# Designing a nanobody against the CitA PAS domain

The target is the cytoplasmic PAS domain of CitA, a sensor kinase from Geobacillus thermodenitrificans.

Target sequence: GSPEEIGLLYQEKQAILEAIREGIVAINQEGTITMVNQTALKLLGYDNERNVLGTPILQLIPHSRLPEVIRTGQAEYDDEMVLGGETVIADRIPIKNKQGRVIGAVSTFRNK

Starting nanobody: EVQLVESGGGLVQAGGSLRLSCVASGITISDDWLAWYRQPPGNERDWVATIWRDTTHYADSVKGRFTVSRDNAKNTLYLQMNSLEPEDTATYYCWDLRYRIWGQGTLVTVSS

Co-folded model of the target and the binder:
Amino acid sequence: GSPEEIGLLYQEKQAILEAIREGIVAINQEGTITMVNQTALKLLGYDNERNVLGTPILQLIPHSRLPEVIRTGQAEYDDEMVLGGETVIADRIPIKNKQGRVIGAVSTFRNK
Amino acid sequence: EVQLVESGGGLVQAGGSLRLSCVASGITISDDWLAWYRQPPGNERDWVATIWRDTTHYADSVKGRFTVSRDNAKNTLYLQMNSLEPEDTATYYCWDLRYRIWGQGTLVTVSS
């Protein structure tokens, strides 16, 4: 794709992420945050995704289970946890490439 | 029966070095996400470093001075701490994410 087409795809992705009311955080294989929406930023106490993107998840969310989903390749659902002083319910899904290899993981957070 | 035991802490002058060990018993840690945290006197526990397979991450305050590593044959996690500063004074804890267990901690005191 052209630089213009790539830019439009990123804008569409960001719009979808902002339309979702649940908090979203994703990591890559190294456990580094690659995606965060506004709802998750509010839960974590940050104003701007630039303070969160590229940060190891265990630095910001101690005891996050997203790295465990990277290790096992197995999703986790309906897990109650505390995030930013609030009790939330987390789902965690591995992100797999076309060959079925785990390349990341995503967590959603919703109110209890 | 399942535990992590830290050792190697002590009193050291600023500029000195220490090597911390965390020996696991009752479990095998070779494929686990492992971390070091530290709790300065009167403060909350802060993230220091993480290791999983060949991936390592460090807090900005310790980059270039601390090295995390493991020896799978000895079932042991290490933290090599060089160029120690008084601000590194803390109880250091190891953490295994898979089993969700902490060690009991080893105290490091850095005098000026």

The site combines a loop and strand around Glu30 and Thr32 with the loops and helices running from Pro56 to Arg71. Residues are numbered sequentially along each chain, without an antibody numbering scheme. All structures and outcomes here are computed, and none has been tested in the lab.

Each mutant is built from and compared with the best design so far, called the reference. Edits are always in the binder.

## CDR loops along the target's helices

The first mutant combines Trp33 to Ile, Thr50 to Ile and Arg98 to Lys, and is predicted to be strongly deleterious. In the reference, Trp33 lies against the target's Glu30, Gly31 and Pro67 and hydrogen-bonds to the Pro67 backbone, which an isoleucine side chain cannot do. Thr50 grazes target Leu58, while Arg98 meets Glu68 and Arg71. The mutant has no reliable pose, and the edits' effects cannot be separated.

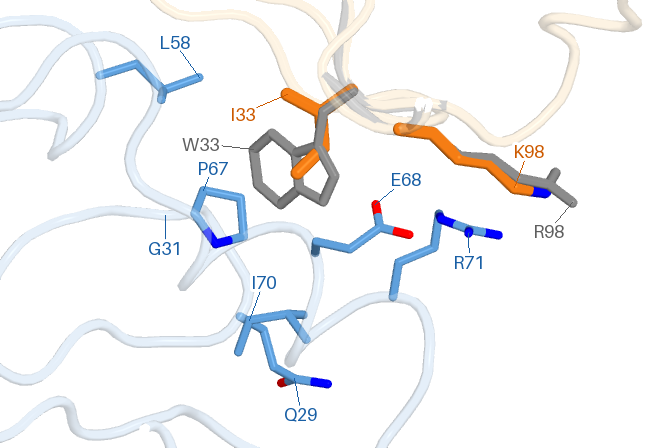
Trp33 to Ile and Arg98 to Lys on the reference pose near Pro67 and Arg71, with old side chains gray, new ones orange and target residues blue. Each close-up shows one of several predicted models, with close polar atoms joined by dashes; a bond that most other predictions lack is treated as absent in the text.

With Trp52 to Pro and Leu97 to Pro, computed binding goes down sharply. Trp52 normally covers the target's Ile70 and Arg71, and Leu97 rests on His63 and Pro67. The prolines remove bulk and may distort both loops; no dependable complex emerges.

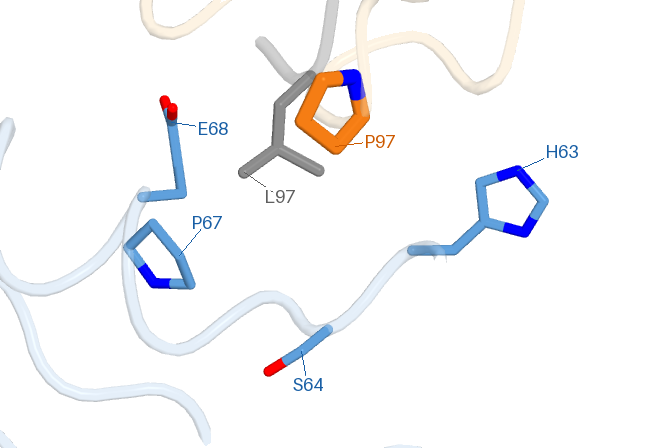
Leu97 to Pro on the reference pose, beside target His63 and Pro67.

Arg100 to Asp is predicted to be neutral, so the reference stays. Arginine sits against the target's like-charged Arg65, whereas aspartate only brushes His63. Binder Trp95 and Leu97 gain packing, but Tyr37 and His57 lose their hydrogen bonds to target Leu58 and Thr32, with His57 bonding to the Glu30 backbone instead. Gains and losses may cancel.

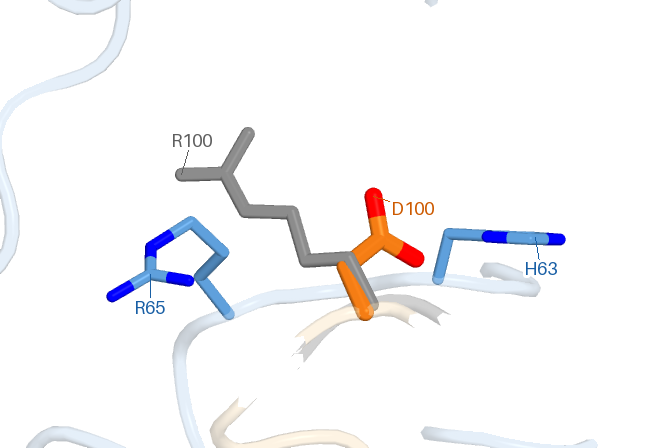
Arg100 to Asp, with target His63 and Arg65.

Together, Asp31 to Asn, Thr50 to Tyr and His57 to Met are predicted to be highly deleterious, leaving the binder's placement uncertain. Asparagine cannot keep Asp31's salt bridge to target Arg71, and methionine is a poor substitute for His57's hydrogen bond to Thr32. Tyrosine may also crowd Leu58.

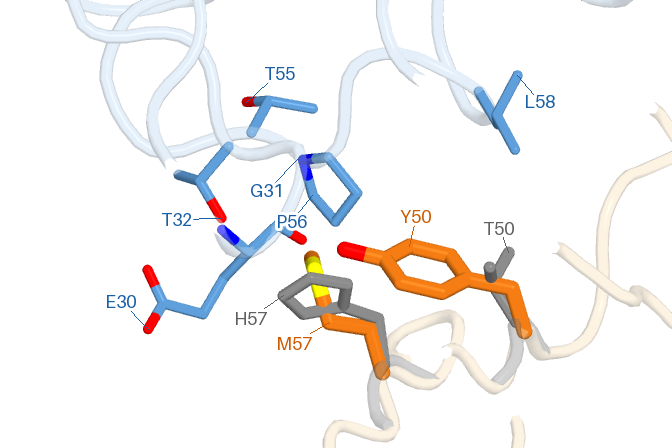
His57 to Met and Thr50 to Tyr on the reference pose, near target Thr32, Pro56 and Leu58.

Computed binding also drops steeply for Trp52 to Asp, Trp95 to Thr and Arg98 to Ala. These large side chains cover the target's Ile70, His63 and Glu68 respectively, with Trp52 and Arg98 sharing Arg71. Shrinking them all probably strips away too much surface, and no convincing pose remains.

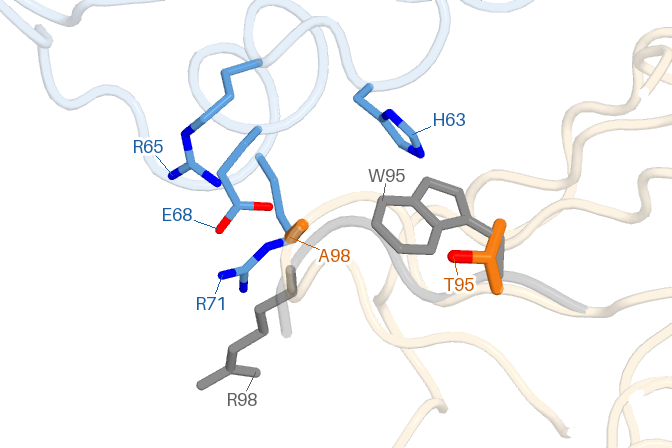
Arg98 to Ala and Trp95 to Thr on the reference pose, facing target His63, Glu68 and Arg71.

## CDR2 and the surface from Glu30 to Leu58

Pairing Asp32 to Asn with Thr50 to Asn is predicted to be strongly deleterious. The original residues make only glancing contact with target Arg71 and Leu58 respectively, so their contacts do not explain why the pose becomes unreliable.

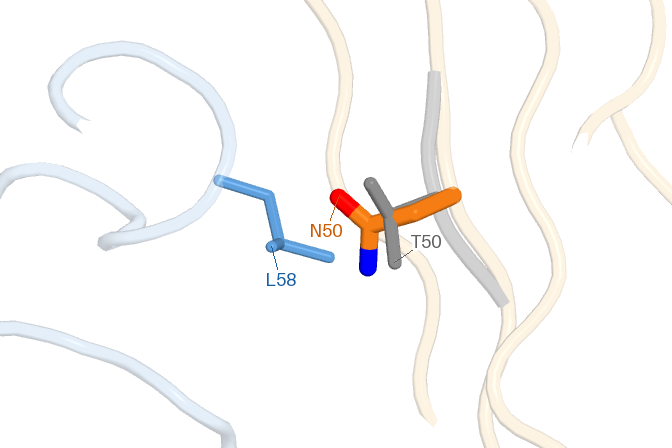
Thr50 to Asn on the reference pose, next to target Leu58.

When Asp32 to Asn comes with Thr55 to Ile, computed binding goes up, and this mutant becomes the reference. Asn32 still skims target Arg71. Ile55 lies against Glu30 as threonine did, while binder His57 stops packing there. Isoleucine may better suit the nonpolar stem of that glutamate, though neither edit is isolated. Since Asn32 is tolerated here, Thr50 to Asn is the likelier cause of the previous result.

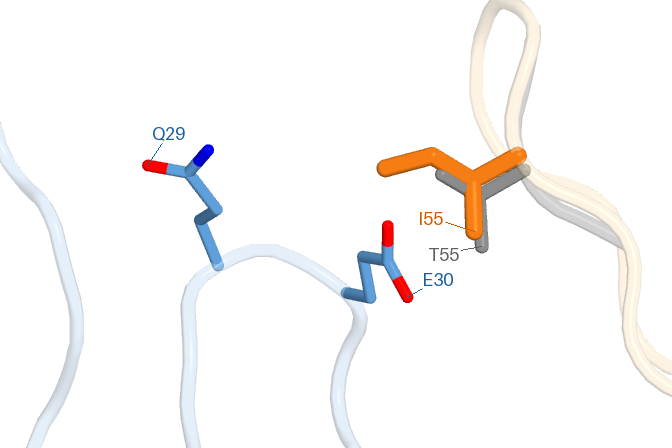
Thr55 to Ile, beside target Gln29 and Glu30.

Trp52 to Glu alone is predicted to be severely deleterious, with no trustworthy pose. A negative charge might seem a natural partner for target Arg71, but it apparently cannot replace a broad ring spanning both Arg71 and Ile70.

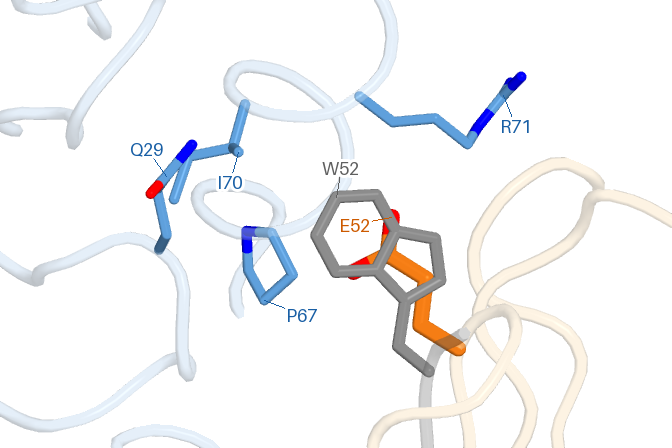
Trp52 to Glu, with target Ile70 and Arg71.

Thr50 to Lys sends computed binding far down and leaves no settled pose. Threonine only just reaches target Leu58, and a long, charged side chain probably fits badly beside that hydrophobic residue. Every replacement tried here is bigger than threonine, which suggests space is tight.

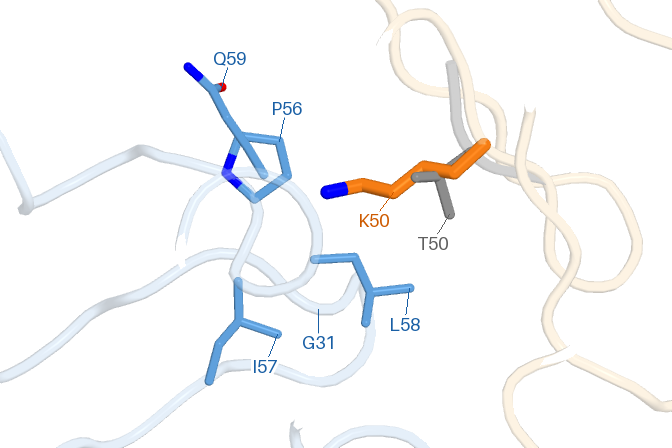
Thr50 to Lys on the reference pose, near target Pro56, Leu58 and Gln59.

The combination of Asn32 to Glu and Ile55 to Asp is predicted to be very deleterious, again without a credible complex. Position 32 has little contact to lose, but Asp55 would put a negative charge against the target's Glu30. Repulsion is a plausible cause, although Glu32 may contribute.

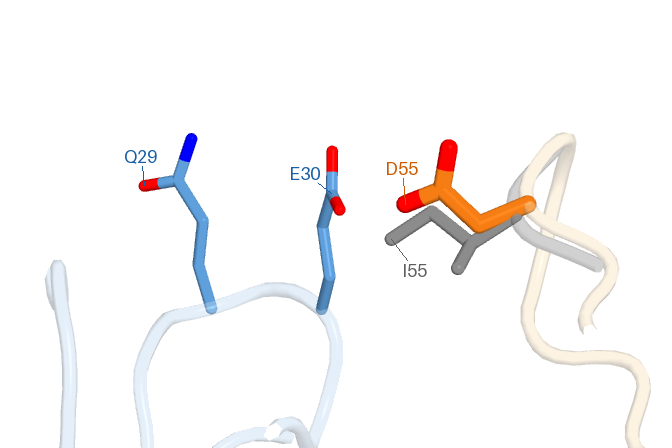
Ile55 to Asp on the reference pose, by target Gln29 and Glu30.

His57 to Gln is predicted to be beneficial and is carried forward. In the current reference, histidine hydrogen-bonds to the target's Glu30 backbone and rests on Pro56. Glutamine keeps both interactions and also bonds to Thr32, probably because its flexible amide can donate and accept at once.

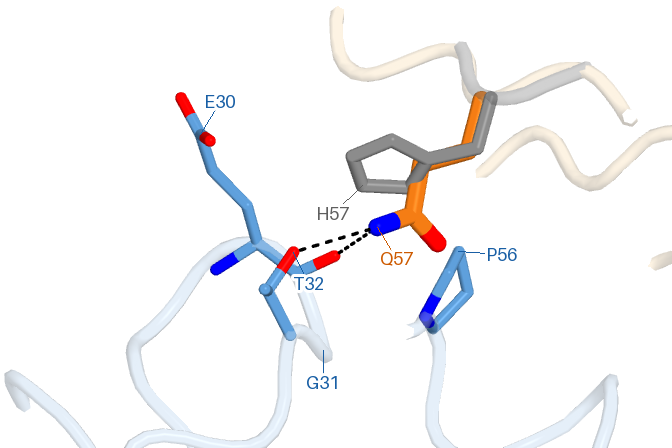
His57 to Gln, among target Glu30, Thr32 and Pro56.

## CDR3, CDR1 and the stretch from Pro62 to Arg71

For Arg100 to Lys, computed binding goes down a long way. Arginine leans on target Arg65, whereas lysine finds no stable partner and the binder shifts position. Aspartate also gave up Arg65 without this penalty, so the lost contact does not explain the result.

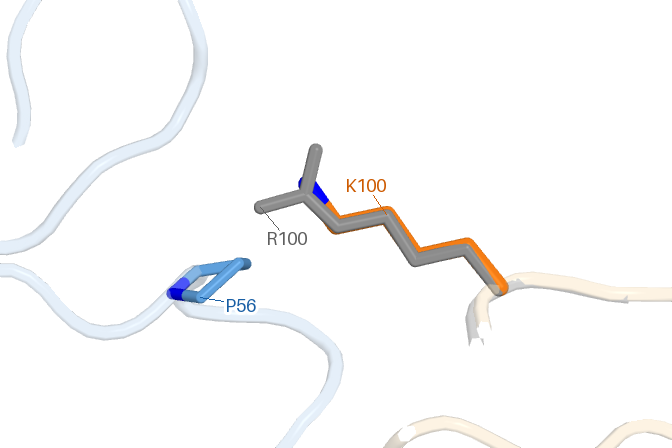
Arg100 to Lys, with the earlier binder overlaid on the new pose and target Pro56 drawn.

A mutant carrying Asp31 to Tyr, Arg53 to Ile and Arg100 to Leu is predicted to be strongly deleterious and cannot be placed with confidence. Tyrosine forfeits the salt bridge to target Arg71, a residue that Arg53 only grazes, and leucine replaces the side chain facing Arg65. The salt bridge is a reasonable suspect, but is not isolated.

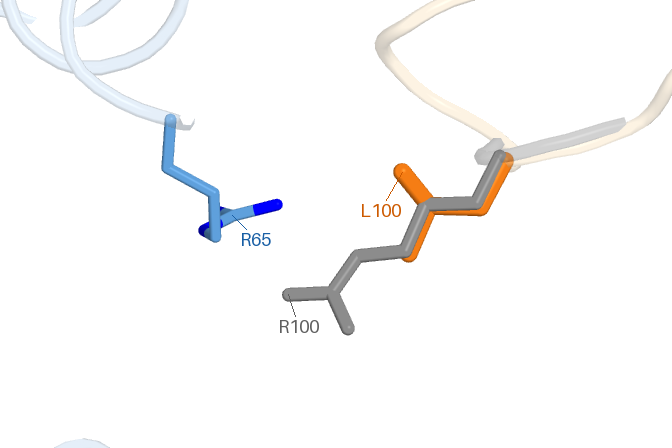
Arg100 to Leu on the reference pose, opposite target Arg65.

Trp33 to Phe, Gln57 to His and Leu97 to Ser together lower computed binding greatly. Phenylalanine keeps the target's Gly31 and Pro67 but loses Glu30, Arg71 and the hydrogen bond to the Pro67 backbone. His57 retains only its packing on Pro56, and serine merely skims Leu58 and Pro67, where leucine sat firmly. Binder Trp47 and Trp52 also let go of Leu58 and Arg71, suggesting a general loosening.

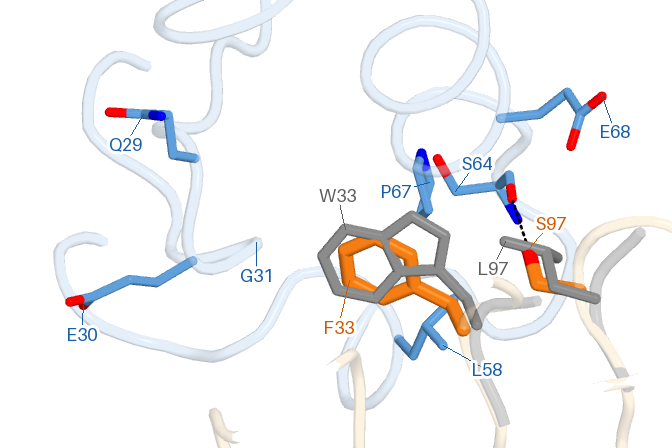
Trp33 to Phe and Leu97 to Ser, around target Gly31, Leu58 and Pro67.

With Thr28 to Asp, Leu97 to Asn and Arg100 to Pro, computed binding goes up, and all three edits join the reference. Position 28 has no lasting target contact before or after. Asn97 gives up Leu58 but stays on Pro67 and hydrogen-bonds to the target backbone at Pro62 and Ser64. Pro100 lightly touches His63 and removes the positive charge beside Arg65, while binder Trp33 gains contact with Ile70. The new hydrogen bonds are an attractive explanation, but no edit can claim sole credit.

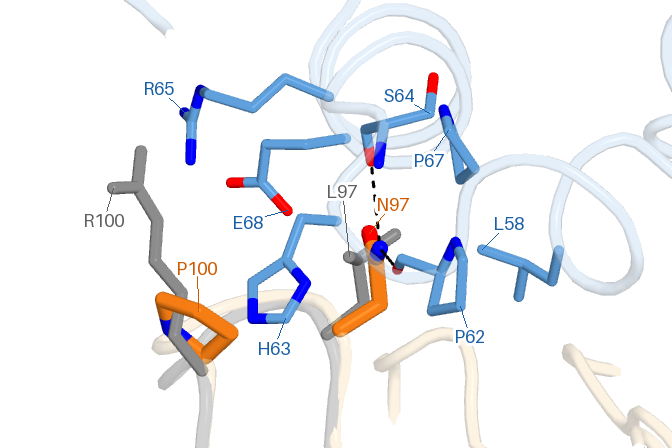
Leu97 to Asn and Arg100 to Pro, with target Pro62, His63, Ser64 and Arg65.

Asp31 to Lys is predicted to be highly deleterious. It turns the salt bridge with target Arg71 into a meeting of positive charges, which probably explains why no reliable pose is found.

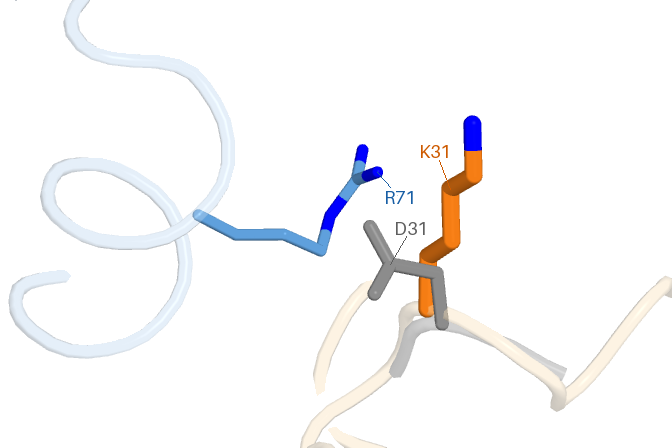
Asp31 to Lys on the reference pose, facing target Arg71.

## The whole interface

The best design differs from the start by Asp28, Asn32, Ile55, Gln57, Asn97 and Pro100. Its predicted binding is far better, and its interface is modelled with confidence.

Final nanobody: EVQLVESGGGLVQAGGSLRLSCVASGIDISDNWLAWYRQPPGNERDWVATIWRDITQYADSVKGRFTVSRDNAKNTLYLQMNSLEPEDTATYYCWDNRYPIWGQGTLVTVSS

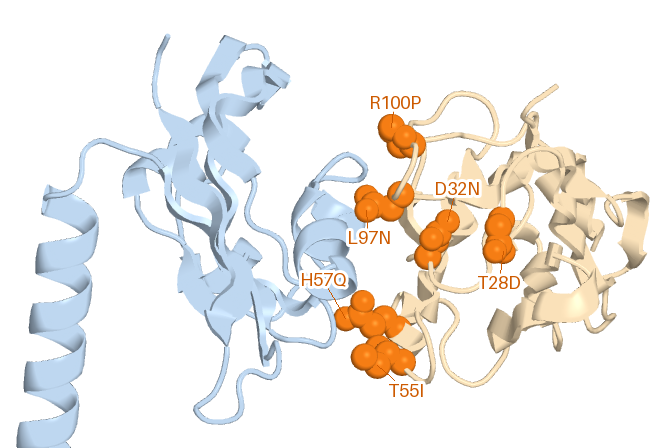
The final complex, with the target pale blue, the binder pale orange and side chains that differ from the start as orange spheres.

The predictions favor a binder with large aromatic residues along the site: Trp33 on the target's Pro67, Trp52 on Ile70 and Arg71, and Trp95 on Pro62 and His63. Framework residues take part too, with Trp47 against Pro56, Leu58 and Gln59, and Tyr37 bonded to the Leu58 backbone. Opposite charges pair binder Asp31 with target Arg71, and binder Arg98 with Glu68.

They also favor amides that reach the target's backbone: Gln57 at Glu30 and neighboring Thr32, and Asn97 at Pro62 and Ser64. A nonpolar residue at 55 and proline at 100 fit as well, though these and Asn97 are seen only alongside other edits. The predictions argue against a positive charge at 31, shrinking the tryptophans, enlarging Thr50, lysine at 100 and, less certainly, an acidic residue facing the target's Glu30.